# Shaping a nanobody against a chemoreceptor zinc-binding domain

The target is a chemoreceptor zinc-binding domain-containing protein from Pseudomonadota: MNKADLLRVTRKAKSSHIRWRAYAQALVAGLDVPVDNAPVSHLSCGFGKWYYGEGARHLGHLDVYRNIETPHEILHDIYGCIHALIDDGKTEAATPMLEQLIGVSRTLLDAIQLLDREVMAMPDRHFPDHAAIHAGHMAEIPAGSSGFRALQAKAR

The starting binder is a nanobody: EVQLQASGGGFVQPGGSLRLSCAASGSTSNIILIGWFRQAPGKEREFVSAISTTDSGKSYYADSVKGRFTISRDNSKNTVYLQMNSLRAEDTATYYCAPGGYPFDGTKYDYWGQGTQVTVSS

Predicted structure:
Amino acid sequence: MNKADLLRVTRKAKSSHIRWRAYAQALVAGLDVPVDNAPVSHLSCGFGKWYYGEGARHLGHLDVYRNIETPHEILHDIYGCIHALIDDGKTEAATPMLEQLIGVSRTLLDAIQLLDREVMAMPDRHFPDHAAIHAGHMAEIPAGSSGFRALQAKAR
Amino acid sequence: EVQLQASGGGFVQPGGSLRLSCAASGSTSNIILIGWFRQAPGKEREFVSAISTTDSGKSYYADSVKGRFTISRDNSKNTVYLQMNSLRAEDTATYYCAPGGYPFDGTKYDYWGQGTQVTVSS
Repeated sequence: MNKADLLRVTRKAKSSHIRWRAYAQALVAGLDVPVDNAPVSHLSCGFGKWYYGEGARHLGHLDVYRNIETPHEILHDIYGCIHALIDDGKTEAATPMLEQLIGVSRTLLDAIQLLDREVMAMPDRHFPDHAAIHAGHMAEIPAGSSGFRALQAKAR
Repeated sequence: EVQLQASGGGFVQPGGSLRLSCAASGSTSNIILIGWFRQAPGKEREFVSAISTTDSGKSYYADSVKGRFTISRDNSKNTVYLQMNSLRAEDTATYYCAPGGYPFDGTKYDYWGQGTQVTVSS
């Protein structure tokens, strides 16, 4: 995964976790939120799968990376609590939890933004796939006119 | 509102253990976390550990105490414990428990109450 790929993941994580505020607000308003759109477990969301896998291998040494884990877990924990309260008909108890979720969401987005800025400041040569994009494609692609397309796909 | 009272501090030799208690009176329904912080003389207050008040019961630890400290809640849900093992001189501080949230820098925690003194010295 090169620098551009890592930045794409962090920016996608920000936009997807902004929607968690809207999901929680919808639940408190009595609207339906499909479970597939908002997995309760922080391990089950797309960002969570990346964070405990490939992201940890590339970025796990950074303080700004490690600082994302706790607010991400707490956000999902509060969301699960709101979901359970609404399922039990306890809407009044869910409202204070919504305020807490909004606050944690802001902190999580700020932590992801710090990671984005640190990755932006790192030279391309610090990323393990910087040289491997060229080598990996040459090793797997037959010599021919289509090699440019495969290299172009890896360069991003 | 909720009132938290920390207790259980004392004097202990390096390598020793203490268990701190944080007794709650009143409802915790508006609180997502109960946290332990500590402050040594001349230093800023720092995060030690927190536990979720939700059914998840998730625990959080500062790196400096991971593997040595364990936070837990009583099944009656009115007391939080901090089991401190393998104590070191740098653990010497006044320990506070407080209700709050995230982040763990103390800005989301109100009313610190009285602390309890932990002194680790040979």

The site is mostly helical. At the start, the binder's CDR1 rests on target I78, P96, M97 and Q100, while CDR2 meets target D77. CDR3 and framework Y60 together cover target T70, P71, I74 and T107. Numbering runs sequentially along each chain and follows no antibody scheme.

All structures and binding outcomes here are predictions from modelled interfaces, not measurements. Replacements are always in the binder, and each round builds on the incumbent, the best design so far.

## 1. Positions 31 and 58

Up, down or flat: where does predicted binding go after I31->Y and K58->R? Sharply up, and this becomes the incumbent.

Binder I31 has no steady contact, whereas tyrosine brushes target M97 and Q100. Binder K58 only grazes target H42 and E73, but arginine packs against E73 and forms a salt bridge with D77. Its broad, positive tip plausibly suits this acidic patch. The pose also shifts, adding a hydrogen bond from the binder's N30 backbone to target Q100, so neither replacement earns sole credit.

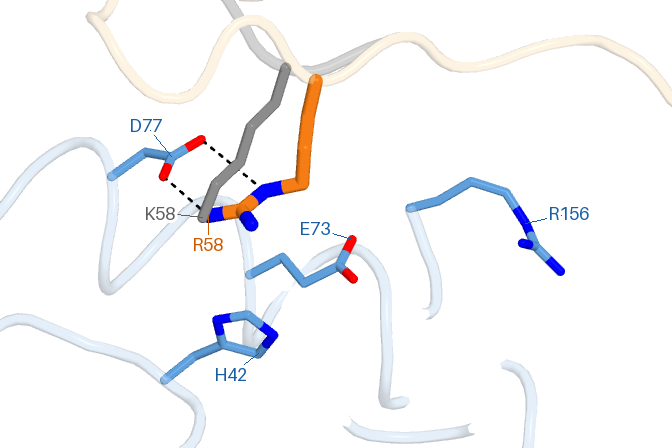
K58->R near target H42, E73 and D77, with the old side chain gray, the new one orange and target residues blue. The close-ups each come from a single predicted structure, whose polar contacts are dashed; only those that persist from model to model count as bonds in the text.

## 2. Positions 31 and 58

Are Y31->M and R58->Q a predicted improvement or a regression? A large regression.

The variant has no reliable pose. Glutamine is neutral and cannot keep the salt bridge to target D77, a likely cost, though the ring at binder 31 disappears too.

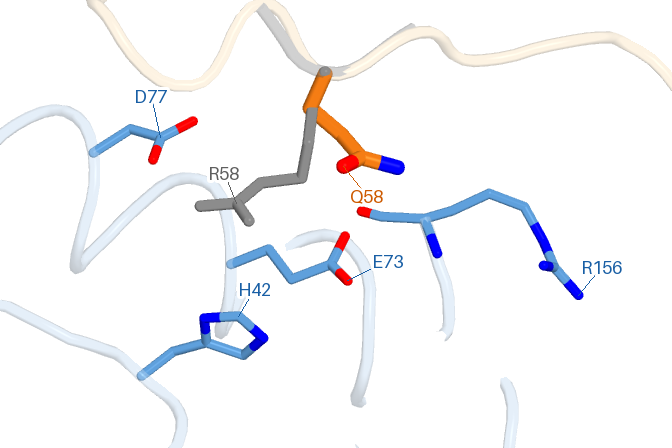
R58->Q laid onto the earlier pose, near target E73 and D77.

## 3. Positions 52, 54 and 56

What is the call on S52->T, T54->D and S56->N: keep, cut or indifferent? Cut; predicted binding worsens greatly.

In the incumbent, binder S52 grazes target D77, S56 hydrogen-bonds to it, and T54 lies against target C81. The variant finds no dependable placement, perhaps because the new aspartate brings negative charge close to D77.

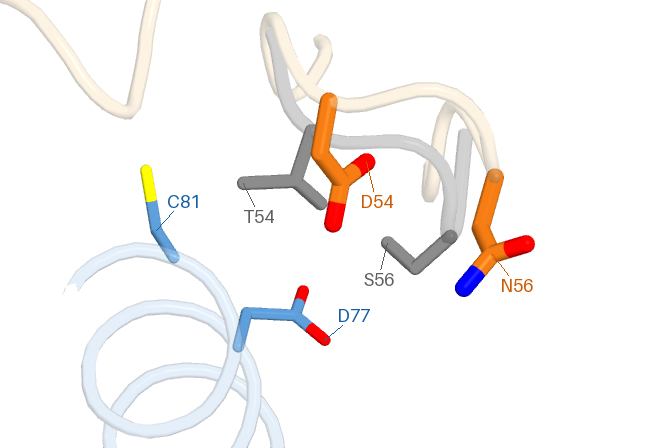
T54->D and S56->N laid onto the earlier pose, beside target D77 and C81.

## 4. Positions 52, 55 and 58

Do S52->K, D55->I and R58->K impair predicted binding? Yes, it is impaired.

Binder K52 forms a salt bridge with target D77, K58 pairs with target E73 instead, and position 55 still has no steady contact. The pose moves, and binder S56 loses its hydrogen bond to D77 while F104 leaves target I74. Extra charge pairing evidently does not guarantee a better model.

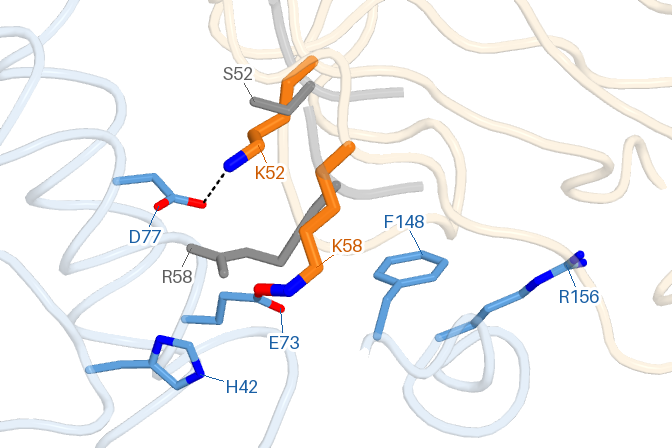
R58->K and S52->K near target E73, D77 and F148.

## 5. Positions 58 and 100

A quick check on R58->I and G100->Q: predicted gain, loss or wash? A heavy loss.

No convincing complex emerges. Isoleucine offers target D77 no charge partner, and a side chain in place of the binder's glycine may crowd target Q100, which the glycine just touches.

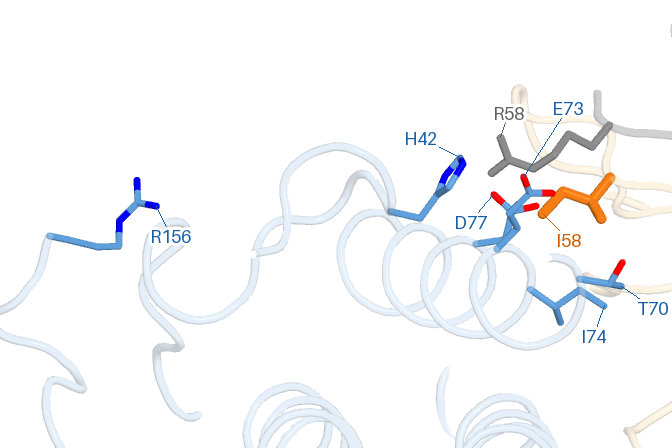
R58->I near target E73, I74 and D77.

## 6. Positions 30 and 54

Does modelled binding go up, down or stay flat after N30->I and T54->N? Up, and both are carried forward.

Binder I30 keeps the backbone hydrogen bond to target Q100 and adds packing on A93 and P96, nonpolar residues that should suit isoleucine. Binder N54 rests on target C81, as threonine did. Elsewhere, the binder's I32 backbone bonds to target Q100 and R58 to target H42, although F104 slips off target I74.

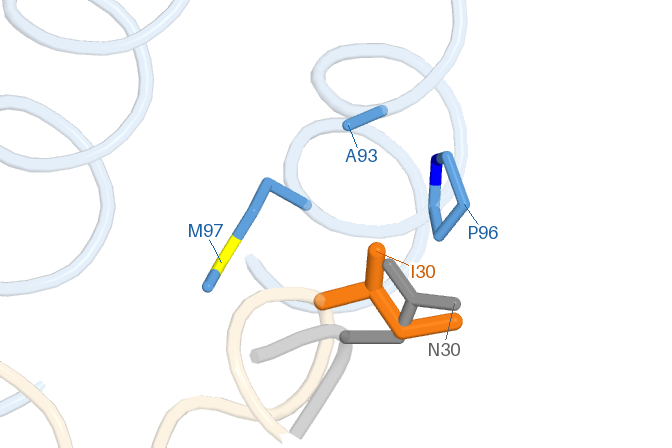
N30->I beside target A93, P96 and M97.

## 7. Positions 29, 32 and 33

Against the incumbent, do S29->V, I32->L and L33->P improve or set back predicted binding? They set it far back.

Binder S29 and L33 make only glancing contacts, while I32 lies on target I74, D77 and I78. The variant's placement is uncertain. Proline restricts the backbone and may distort the neighbouring bond to target Q100.

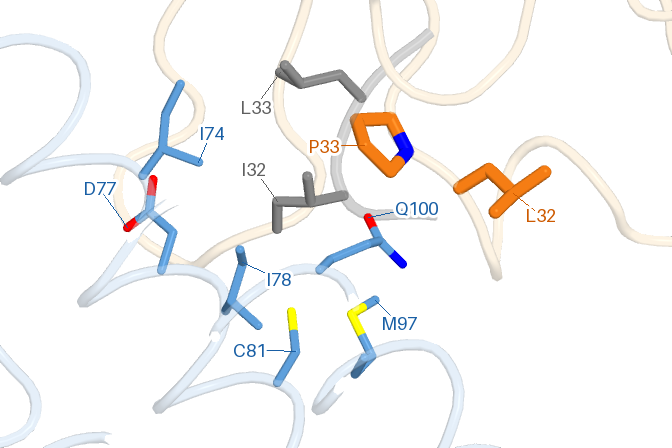
I32->L and L33->P laid onto the earlier pose, near target I74, I78 and Q100.

## 8. Positions 32 and 104

Keep, cut or indifferent on I32->V and F104->K? Cut; computed binding falls steeply.

No trustworthy pose results. Valine trims binder 32, while lysine swaps the ring resting on target T70 for a flexible, charged chain. Either could be responsible.

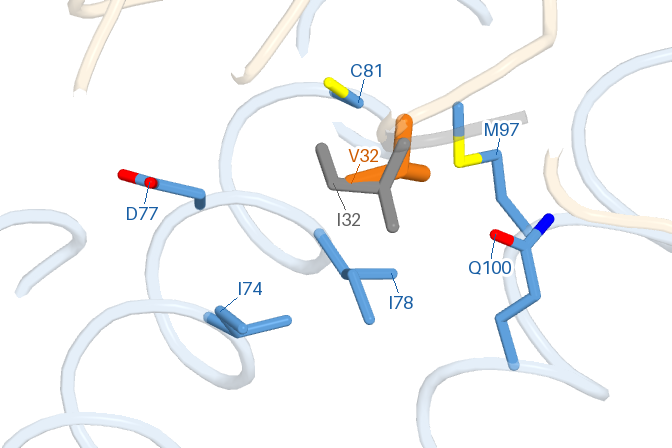
I32->V laid onto the earlier pose, near target I74, D77 and I78.

## 9. Positions 31, 32 and 101

Is predicted binding impaired by Y31->N, I32->M and G101->L? Yes, severely.

The binder gives up Y31's light touch on target M97 and Q100 and reshapes its packing at 32, while G101 has no steady contact to lose. With no settled pose, the cause stays unclear.

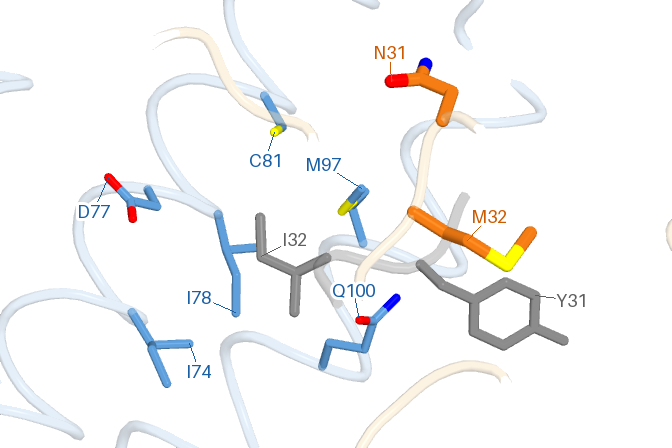
I32->M and Y31->N laid onto the earlier pose, near target I78, M97 and Q100.

## 10. Positions 32 and 56

Are I32->R and S56->E a modelled gain, loss or wash? A large loss.

The variant cannot be placed with confidence. Arginine brings charge toward nonpolar target I74 and I78, and glutamate replaces a hydrogen-bond donor to target D77 with a like charge. Both are plausible liabilities.

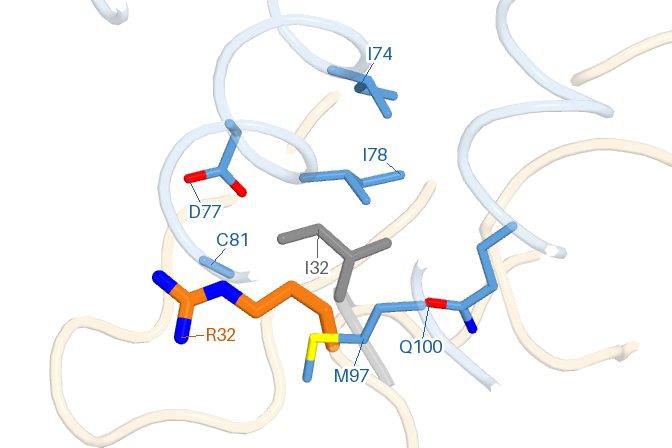
I32->R near target I74, D77 and I78.

## 11. Positions 30 and 100

Up, down or flat for predicted binding after I30->W and G100->P? Far down.

Binder W30 still meets target P96 but loses A93 and the backbone bond to Q100. The binder's new proline bonds to target Q100 through its backbone. In the shifted pose, binder I32 trades target I74 and D77 for C81 and M97, and S56 loses its bond to D77. Added bulk or stiffness may be displacing the loops.

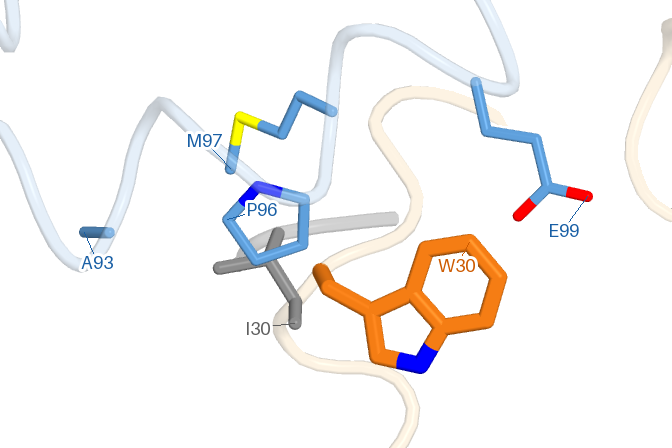
I30->W beside target A93, P96 and M97.

## 12. Positions 31 and 58

Do Y31->I and R58->K make a predicted improvement or a regression? A major regression.

Restoring these starting residues leaves no credible pose. The binder gives up Y31 and the arginine that engages target H42, E73 and D77. This supports the pair from round 1 without separating their contributions.

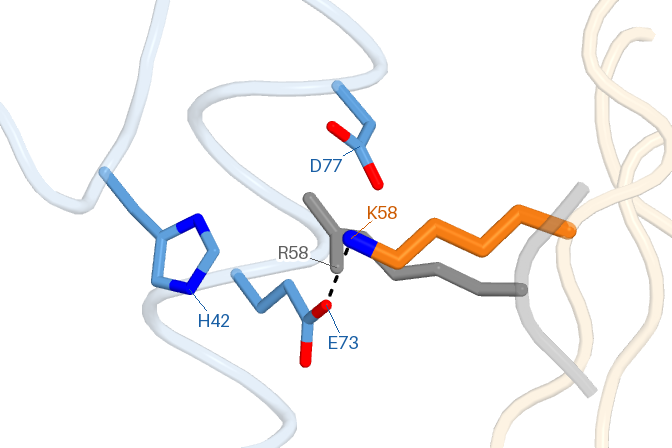
R58->K near target H42, E73 and D77.

## 13. Positions 29 and 102

What is the call on S29->T and Y102->H: keep, cut or indifferent? Cut; expected binding is much worse.

The model settles on no clear arrangement. Binder S29 merely skims target M97, but Y102 spans target T70, P71, I74 and T107. Histidine's smaller, more polar ring is therefore the likelier cause.

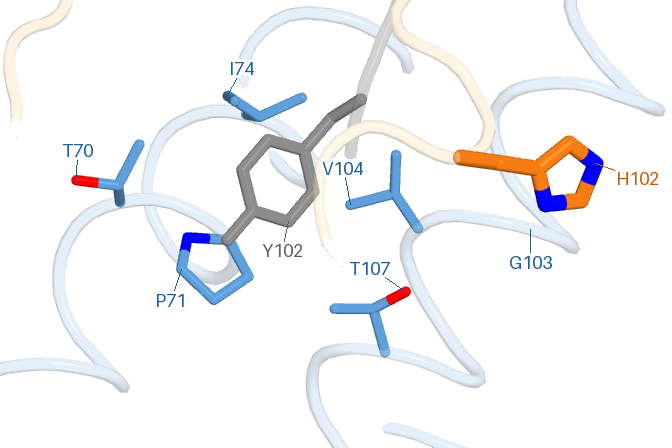
Y102->H near target T70, P71, I74 and T107.

## 14. Positions 29, 32 and 101

Do S29->M, I32->G and G101->Q impair predicted binding? No, they improve it, giving a new incumbent.

Glycine surrenders the packing on target I74, D77 and I78 but keeps the backbone bond to Q100. Binder M29 brushes target L85 and M97, and Q101 has no steady contact. As the pose shifts, binder L33 settles on target I74 and S52 hydrogen-bonds to D77, while I30 loses its bond to target Q100 and N54 leaves target C81. Removing a side chain may let its neighbours seat better, though glycine is not tested alone.

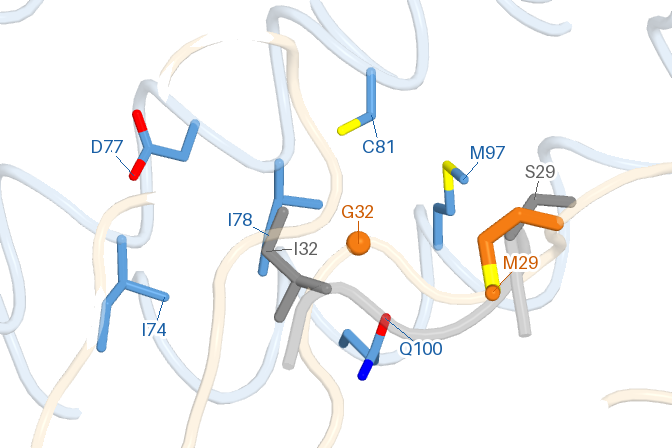
I32->G and S29->M near target I78, M97 and Q100.

## 15. Positions 32, 59 and 99

A quick check on G32->Y, S59->N and P99->F: predicted gain, loss or wash? A loss.

Binder Y32 packs on target I74, D77 and I78 and hydrogen-bonds to D77. Neither binder N59 nor F99 makes steady contact, where P99 grazed target Q100. The pose shifts, and binder L33 and S52 lose their newly won contacts, suggesting that the tyrosine competes with them for the same surface.

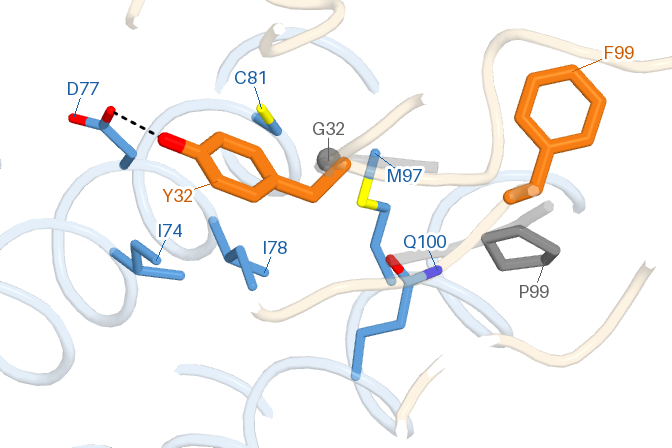
G32->Y and P99->F near target I74, D77, I78 and Q100.

## 16. Positions 32, 102 and 109

Does computed binding go up, down or stay flat after G32->D, Y102->T and Y109->S? Steeply down.

No pose is convincing. Threonine cannot match binder Y102's reach from target T70 to T107, and aspartate at 32 may repel target D77. Binder Y109 has only a faint contact with target Q100 to lose.

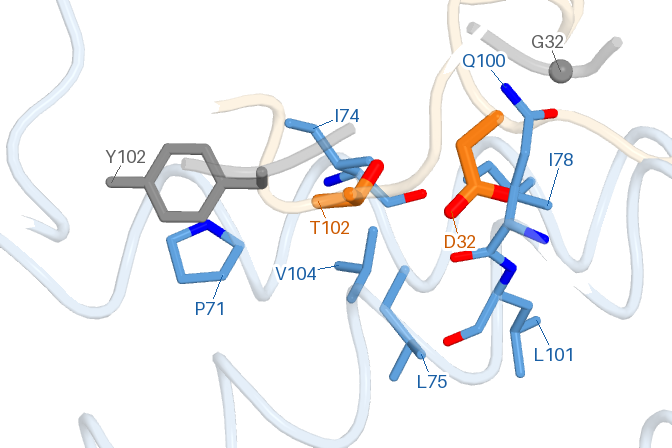
Y102->T and G32->D laid onto the earlier pose, near target P71, I74, I78 and Q100.

## What this target wants

The best design comes from round 14: EVQLQASGGGFVQPGGSLRLSCAASGSTMIYGLIGWFRQAPGKEREFVSAISTNDSGRSYYADSVKGRFTISRDNSKNTVYLQMNSLRAEDTATYYCAPGQYPFDGTKYDYWGQGTQVTVSS

It carries S29->M, N30->I, I31->Y, I32->G, T54->N, K58->R and G101->Q. Its interface is modelled with confidence, and its predicted binding is far better than the start's.

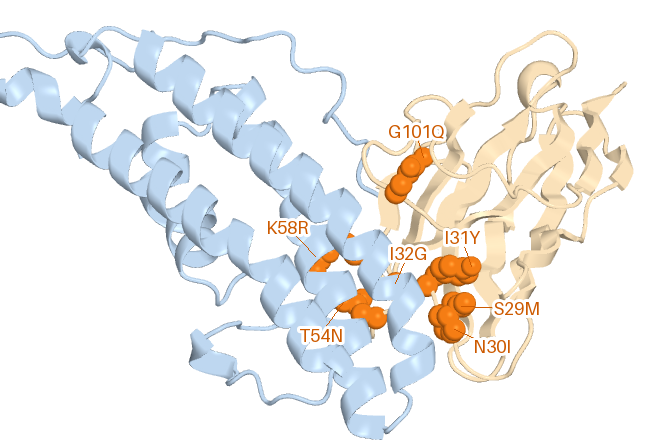
The final complex, with the target pale blue, the binder pale orange and side chains that differ from the start as orange spheres.

Around target E73 and D77, the predictions favor arginine at binder 58 for the salt bridge, with small, neutral hydrogen-bond donors such as S52 and N54 addressing D77.

On target T70, P71, I74 and T107, they favor keeping the binder's ring-rich cluster of Y60, Y102, P103 and F104, joined by L33 on I74. Near target A93 and P96, they favor a moderate nonpolar side chain such as binder I30, with Y31 lying over P96 and Q100.

Target Q100 takes hydrogen bonds from the backbone of binder G32, L33 and G100. Glycine at 32 appears to leave room for this seating, although isoleucine serves in earlier incumbents.

The predictions disfavor variants that place acids near target D77, replace binder R58, shrink Y102, or put proline at binder 33 or 100. Because every round combines replacements, these preferences are inferences about positions, not isolated effects.